Student: The target is a ubiquitin-like domain-containing protein from Morchella: MDVKPDIKPKTIAPGAPLTIIVRSQQHGELAFKIKSSAPFYKVANAYCKTKGINPSSVRFHSDGVRLVNDKTIAELDLEPEEDEDGLKVYIEAFLEQVGGDGGRCSKY

The starting antibody Fv, numbered sequentially along each chain, is: VH: EVQLLESGGGLVQPGGSLRLTCATSGFNLSISALSWVRQAPGKGLEWVSSYNGLSGRTYYADSVKGRFTISRDNSKSTLSLHMNSLRAEDSALYFCAKDPRNSFRSRGFDSWGQGTLVTVSS VL: DIQMTQSPSTLSASVGDRVTITCRASQSNSYYVAWYQQKPGKAPKLLIYTISNLQSGVPSRFSGSGSGTEFTLTISSLQPDDFATYYCQHSVGRIVTFGQGTKVEIK

Structure prediction before any mutation:
Amino acid sequence: MDVKPDIKPKTIAPGAPLTIIVRSQQHGELAFKIKSSAPFYKVANAYCKTKGINPSSVRFHSDGVRLVNDKTIAELDLEPEEDEDGLKVYIEAFLEQVGGDGGRCSKY
Amino acid sequence: EVQLLESGGGLVQPGGSLRLTCATSGFNLSISALSWVRQAPGKGLEWVSSYNGLSGRTYYADSVKGRFTISRDNSKSTLSLHMNSLRAEDSALYFCAKDPRNSFRSRGFDSWGQGTLVTVSS
Amino acid sequence: DIQMTQSPSTLSASVGDRVTITCRASQSNSYYVAWYQQKPGKAPKLLIYTISNLQSGVPSRFSGSGSGTEFTLTISSLQPDDFATYYCQHSVGRIVTFGQGTKVEIK
Repeated sequence: MDVKPDIKPKTIAPGAPLTIIVRSQQHGELAFKIKSSAPFYKVANAYCKTKGINPSSVRFHSDGVRLVNDKTIAELDLEPEEDEDGLKVYIEAFLEQVGGDGGRCSKY
Repeated sequence: EVQLLESGGGLVQPGGSLRLTCATSGFNLSISALSWVRQAPGKGLEWVSSYNGLSGRTYYADSVKGRFTISRDNSKSTLSLHMNSLRAEDSALYFCAKDPRNSFRSRGFDSWGQGTLVTVSS
Repeated sequence: DIQMTQSPSTLSASVGDRVTITCRASQSNSYYVAWYQQKPGKAPKLLIYTISNLQSGVPSRFSGSGSGTEFTLTISSLQPDDFATYYCQHSVGRIVTFGQGTKVEIK
């Protein structure tokens, strides 16, 4: 007897509206309402600008995967969550530590 | 209110197969993330596999990739772990566990079943 | 996989002691760190999630801290109910890794 799975997966369709929550331990959380067709770098740049962070000192991850700035939100293949307000995606910002004053800061 | 009940454990020979089932209630399984975590007798906890209900994506520890398959049946409110090519190292108490959020956002398991024992021996 | 190294493996303590258990991650992308208590024959109980957040119903003598690659669970004044085994957990990319555990025993 064949048992067919009752699976209704939800993924982020291209162009779909969603809320992106960017958060870090040090600088807290910022919400962005955006279409999934938008490039990720717009979100990354806005977070850094609003929080006063040097963009070269931060890396962004979702679900443990480092995000690249040149892709759209849809192309990043992120894991959505759903609540009463619609689809959400969570992104974690990690700040790279700068080396001591006597040494050059390595890139991160 | 959240309840998880594992079943399907037993004694099996090396190379054999077994299907574990986690019966669920008290939450919306169709959007929830659920995991299997095992513990060999006298040993620590080891994560085995996770299922994200919203996306349908599955994740596996390296030690079980290619041998185990996690699946969900929303109509029966169950999560299953299909285990093939079993080895002595797979002998453990197998728990079903739930993240309190609809996804892996907190990454903490606040609800656990009692476990079902799998013994792989000749 | 991310390695989680937990220390010590066994700790002897008396009621009233301050107890500290350490977990070290092999990578500095550790945002999702949790701590569990487990007693023999029982499922684990979540104490702390996301490094420092106390789970509902857990006594305030438990706390979590850390950043980067080093994380701690602290019991400010050990009670008789706290003799148990403790596990840290790290999650990255939906991959979950537990530390090997710390057994807290009566001195």

Tutor: All structures and binding changes here are computed predictions, not observations.

Student: Estimate whether H:leucine 54 to lysine, with L:asparagine 29 to valine, improves, impairs, or maintains binding.

Tutor: Likely impairs, by prediction. In the starting design, heavy-chain H:Leu54 lies against the target's Lys10, Pro80, Glu81 and Glu82, while light-chain L:Asn29 touches its Phe94. The mutant has no reliable pose, so neither replacement can be singled out.

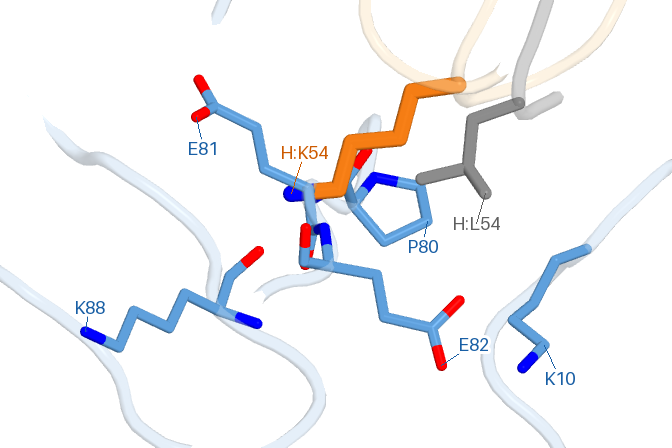
H:leucine 54 to lysine, overlaid on the earlier pose near Lys10 and Glu82, with the old side chain gray, the new orange and target residues blue. The close-ups each come from a single predicted structure, whose polar contacts are dashed; the text counts only contacts that most of the models share.

Student: What does H:leucine 54 to isoleucine do?

Tutor: Nothing notable; predicted binding holds steady. This similarly sized hydrophobic residue in CDR-H2 keeps the backbone hydrogen bond to target Lys10 and most of the packing, losing Glu82. Leucine stays.

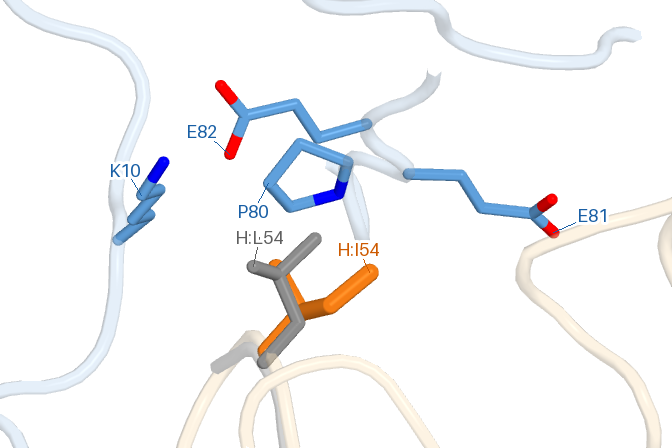
H:leucine 54 to isoleucine beside target Lys10, Pro80, Glu81 and Glu82.

Student: Is L:serine 30 to isoleucine likely to be harmful?

Tutor: No, it is predicted to help, and becomes the best design so far. Either residue only grazes target Phe94, but neighboring L:Asn29 gains a hydrogen bond to target Arg59 and packing against His61, and H:Arg105 reaches Asp63. The benefit may be indirect, through how CDR-L1 sits.

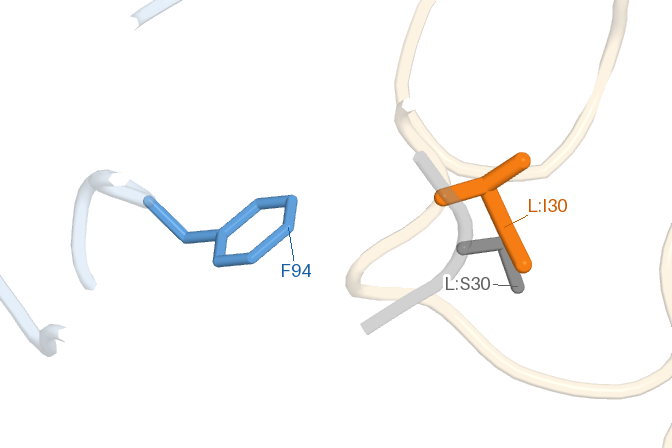
L:serine 30 to isoleucine near target Phe94.

Student: How would you estimate L:tyrosine 31 to arginine with L:arginine 94 to tyrosine?

Tutor: They likely impair modelled binding severely. L:Tyr31 was spread across the target's Arg23, Ser24, Gln25, Glu92 and Phe94, and L:Arg94 formed salt bridges with Asp63 and Glu79. Losing either could matter, but no dependable pose shows what happens.

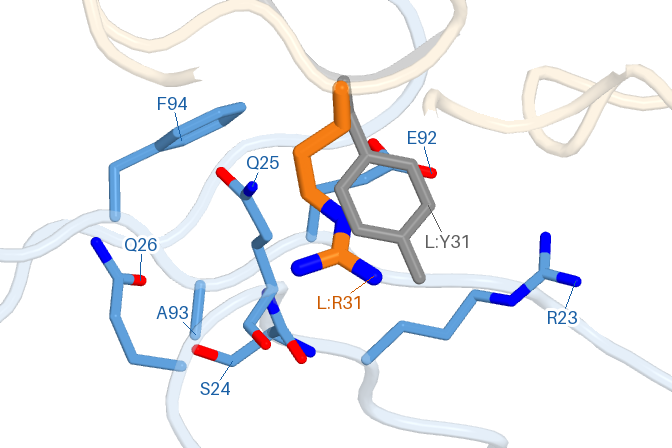
L:tyrosine 31 to arginine, overlaid on the earlier pose near target Arg23, Glu92 and Phe94.

Student: What do H:threonine 58 to serine and L:isoleucine 30 to valine do?

Tutor: They strengthen predicted binding, and both carry forward. H:58 has no lasting target contact, and L:30 still just brushes Phe94. Nearby, L:Ser28 gains a hydrogen bond to target Arg59, while L:Asn29 switches its bond from Arg59 to His61. Credit belongs to the pair.

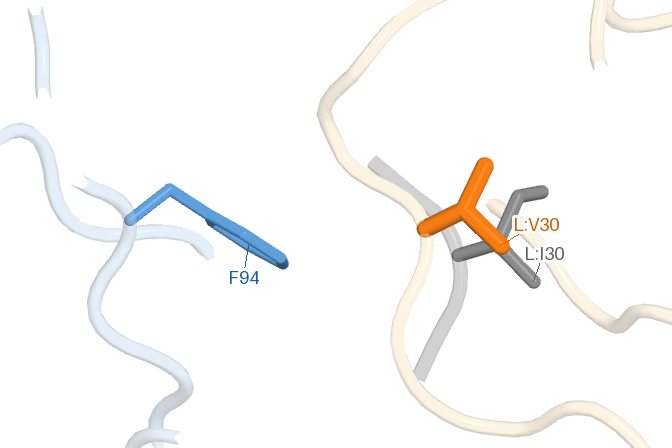
L:isoleucine 30 to valine near target Phe94.

Student: Is L:valine 30 to tyrosine likely to be harmful?

Tutor: Yes, the predicted harm is large. The ring hardly engages target Phe94, and L:Asn29 loses its hydrogen bond to His61, despite gains elsewhere at Glu79. Perhaps this loop accommodates a modest branched side chain better than a bulky ring.

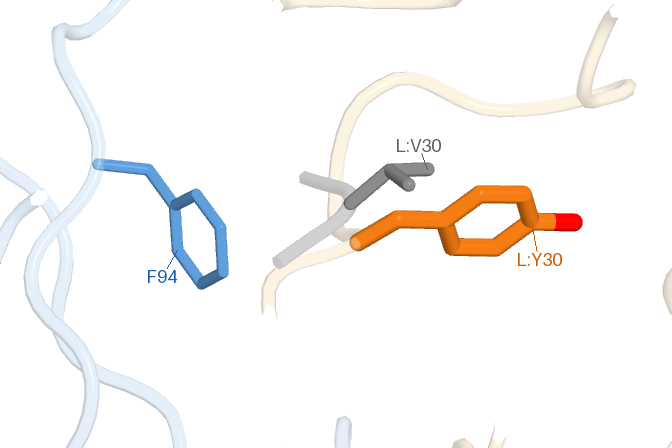
L:valine 30 to tyrosine near target Phe94.

Student: Would H:tyrosine 59 to phenylalanine improve, impair, or maintain binding?

Tutor: Likely maintain it, as modelled. Removing the hydroxyl trades a hydrogen bond to target Glu79 for packing; the pose shifts, and L:Asn29 loses its bond to His61. The hydroxyl seems dispensable, perhaps because other CDR-H2 residues also hold Glu79. Tyrosine stays.

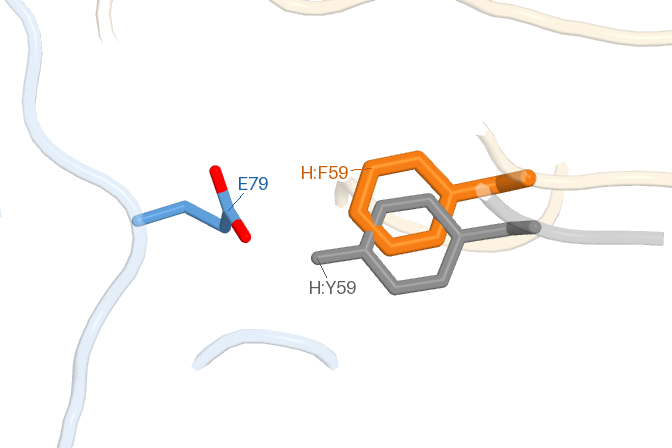
H:tyrosine 59 to phenylalanine beside target Glu79.

Student: What does L:asparagine 29 to isoleucine do?

Tutor: It weakens predicted binding. Isoleucine still rests against target His61, but cannot hydrogen-bond to it and loses Phe94. The bond from L:Ser28 to target Arg59 also goes. This spot appears to suit a small polar amide.

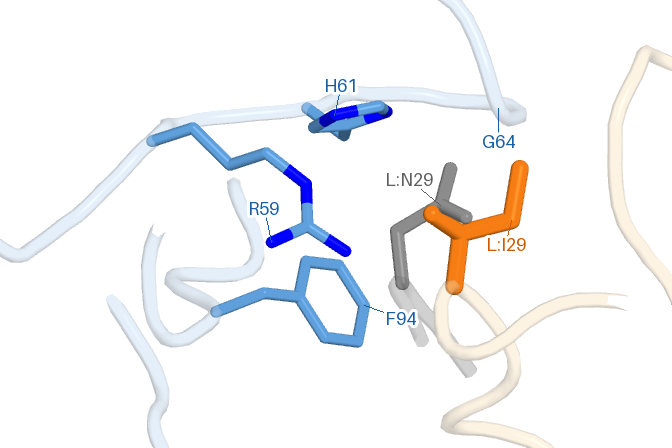
L:asparagine 29 to isoleucine near target Arg59, His61 and Phe94.

Student: Is H:leucine 54 to aspartate, with H:tyrosine 59 to arginine, likely to be harmful?

Tutor: Yes, predicted binding falls sharply. Leucine's packing and tyrosine's bond to target Glu79 give way to an uncertain pose. Aspartate might be repelled by target Glu81 and Glu82, but its effect cannot be separated from arginine's.

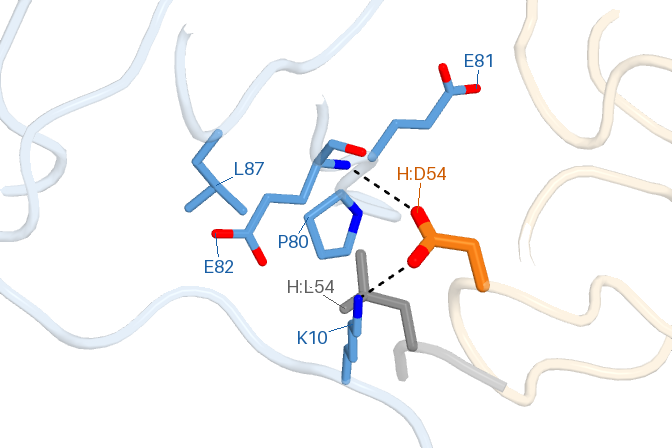
H:leucine 54 to aspartate near target Lys10, Glu81 and Glu82.

Student: What is your estimate for H:leucine 54 to methionine?

Tutor: It likely impairs computed binding. Methionine keeps only target Glu82, giving up Lys10, Pro80 and Glu81. Being hydrophobic is apparently not enough; a flexible, unbranched chain may cover this surface poorly.

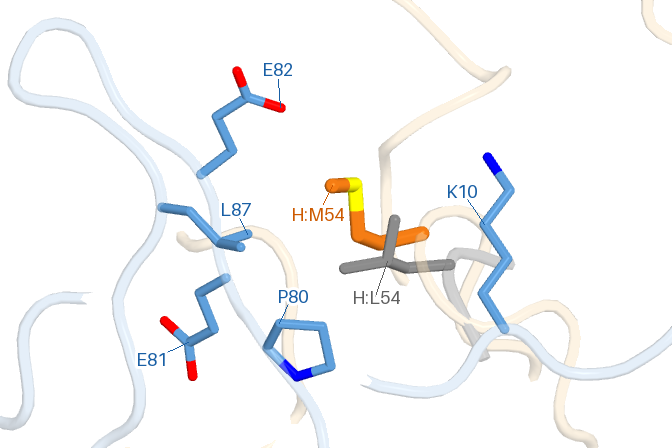
H:leucine 54 to methionine near target Lys10, Pro80 and Glu82.

Student: What does L:arginine 94 to glycine do?

Tutor: It weakens modelled binding. This CDR-L3 arginine packs against target Asp63 and forms a salt bridge with it, whereas glycine scarcely reaches it. H:Arg57 also loses its bridge to target Asp77, and CDR-L1 its bonds to Arg59 and His61. A long, positive side chain seems to suit this acidic loop.

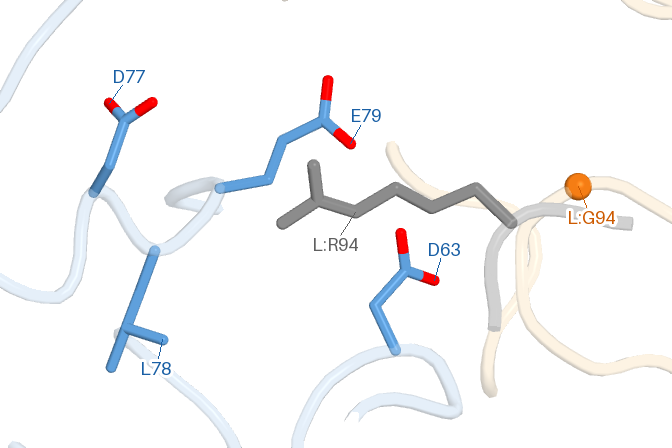
L:arginine 94 to glycine near target Asp63 and Glu79.

Student: Is H:leucine 54 to tyrosine, with H:arginine 105 to asparagine, likely to be harmful?

Tutor: Yes, the pair is predicted to hurt. Tyrosine reaches target Leu87 but loses Glu81 and the backbone bond to Lys10. In CDR-H3, short, neutral asparagine gives up arginine's salt bridge to target Asp63 and its bond to the Glu79 backbone. Either replacement could be responsible.

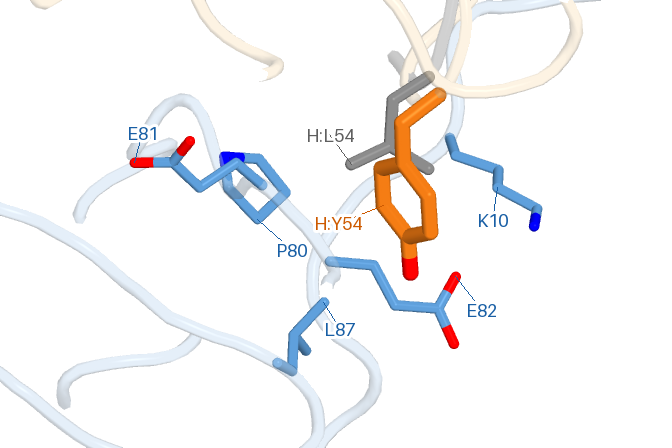
H:leucine 54 to tyrosine near target Lys10, Pro80, Glu82 and Leu87.

Student: Estimate the effect of H:leucine 54 to glutamate with H:arginine 105 to phenylalanine.

Tutor: Likely a large drop in predicted binding. The pair adds negative charge beside target Glu81 and Glu82 and removes the positive partner of Asp63. That plausibly suits an acidic surface badly, though there is no trustworthy pose to confirm it.

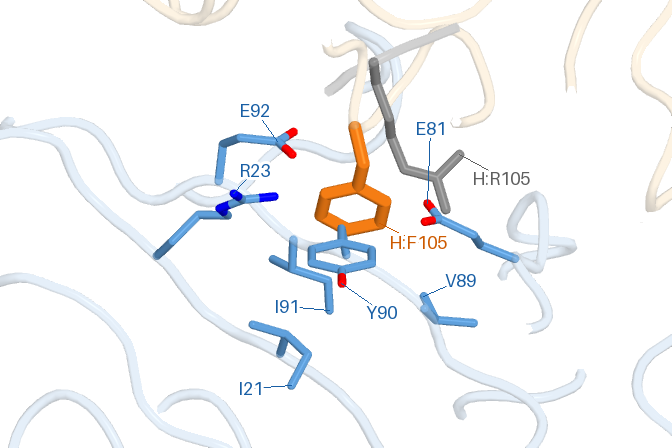
H:arginine 105 to phenylalanine, overlaid on the earlier pose near target Arg23, Glu81 and Tyr90.

Student: What does L:tyrosine 31 to glutamine do?

Tutor: It greatly weakens predicted binding. Glutamine hydrogen-bonds to target Arg23 and still touches Glu92 and Phe94, but loses Ser24 and Gln25. Its loop also releases target Arg59 and His61. A new hydrogen bond apparently cannot replace the ring's broad packing.

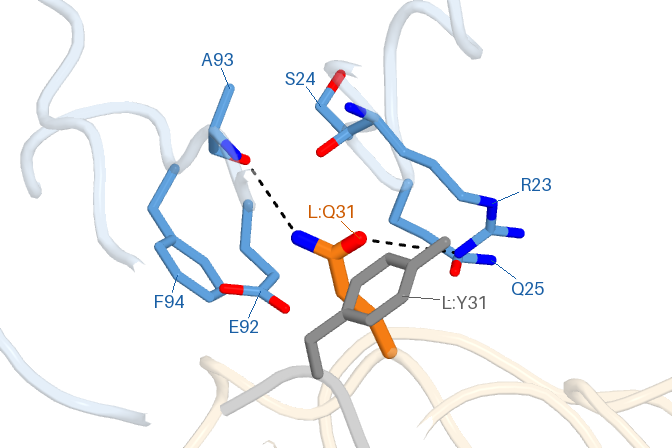
L:tyrosine 31 to glutamine near target Arg23, Gln25, Glu92 and Phe94.

Student: Is L:tyrosine 32 to phenylalanine likely to be harmful?

Tutor: Yes, severely so in the prediction. The ring lies against target Arg23 and Glu92, but tyrosine's hydrogen bonds to both vanish, as does H:Arg57's bridge to Glu79. Unlike at H:59, the hydroxyl looks important, probably because it satisfies charged groups beside the ring.

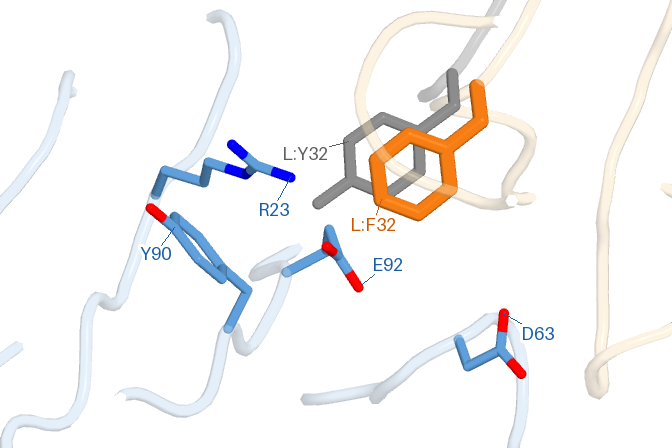
L:tyrosine 32 to phenylalanine near target Arg23 and Glu92.

Student: Would L:asparagine 29 to lysine improve, impair, or maintain binding?

Tutor: Likely impair it, by a wide predicted margin. Lysine keeps the packing against target His61 and Phe94, but the hydrogen bond to His61 and L:Ser28's bond to Arg59 disappear, as with isoleucine. Positive charge near Arg59 may add to the cost.

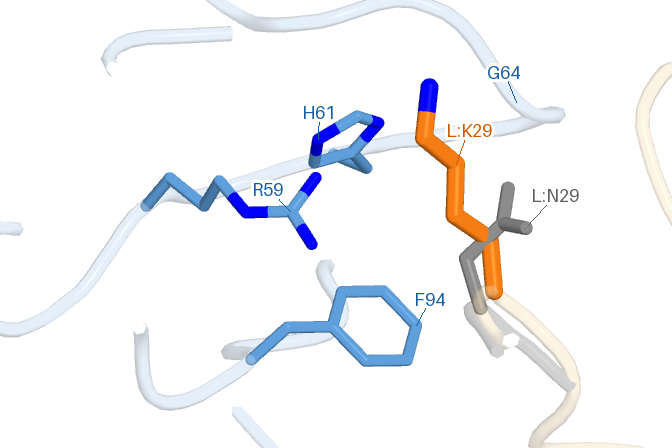
L:asparagine 29 to lysine near target Arg59, His61 and Phe94.

Student: What does H:leucine 54 to tryptophan do?

Tutor: It strengthens predicted binding and is kept. Tryptophan retains target Lys10, Pro80 and Glu82, extends to Thr11, Ile12 and Leu87, and hydrogen-bonds to Glu82. It loses Glu81, and H:Ser55 now makes the backbone bond to Lys10. The broad, rigid ring probably covers surface that leucine cannot reach.

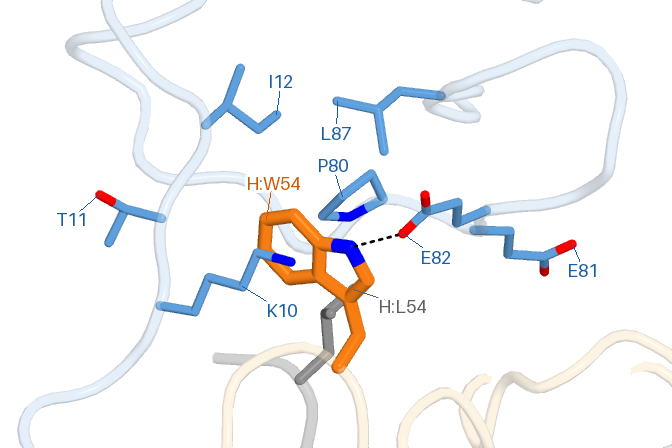
H:leucine 54 to tryptophan among target Lys10, Thr11, Ile12, Pro80, Glu82 and Leu87.

Student: Which design is best overall?

Tutor: That mutant, carrying H:Trp54, H:Ser58 and L:Val30. It is predicted to bind far better than the starting design, with moderate confidence in its interface: VH: EVQLLESGGGLVQPGGSLRLTCATSGFNLSISALSWVRQAPGKGLEWVSSYNGWSGRSYYADSVKGRFTISRDNSKSTLSLHMNSLRAEDSALYFCAKDPRNSFRSRGFDSWGQGTLVTVSS VL: DIQMTQSPSTLSASVGDRVTITCRASQSNVYYVAWYQQKPGKAPKLLIYTISNLQSGVPSRFSGSGSGTEFTLTISSLQPDDFATYYCQHSVGRIVTFGQGTKVEIK

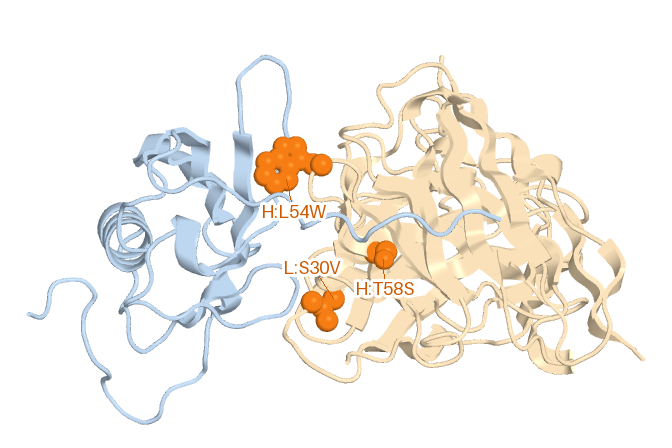
The final complex, with the target pale blue, the binder pale orange and side chains that differ from the start as orange spheres.

Student: What does this target want from a binder?

Tutor: The predictions favor tryptophan at H:54, covering the target's Lys10 to Ile12, Pro80 and Leu87. Across the target's strands, they favor L:Tyr31 for broad packing, L:Tyr32 for its hydroxyl by Glu92, and a small amide at L:29 by Arg59 and His61. A modest branched residue suits L:30.

The target's acidic Asp63, Asp77 and Glu79 are met by arginines at L:94, H:57 and H:105, though only L:94 is tested alone. Polar H:Asn52 and H:Ser55 also hold Glu79, while either tyrosine or phenylalanine serves at H:59.

The predictions argue against methionine at H:54, isoleucine or lysine at L:29, tyrosine at L:30, and losing the L:31 ring, the L:32 hydroxyl or the L:94 side chain. Charged residues at H:54 also look unpromising, although they appear only alongside other replacements.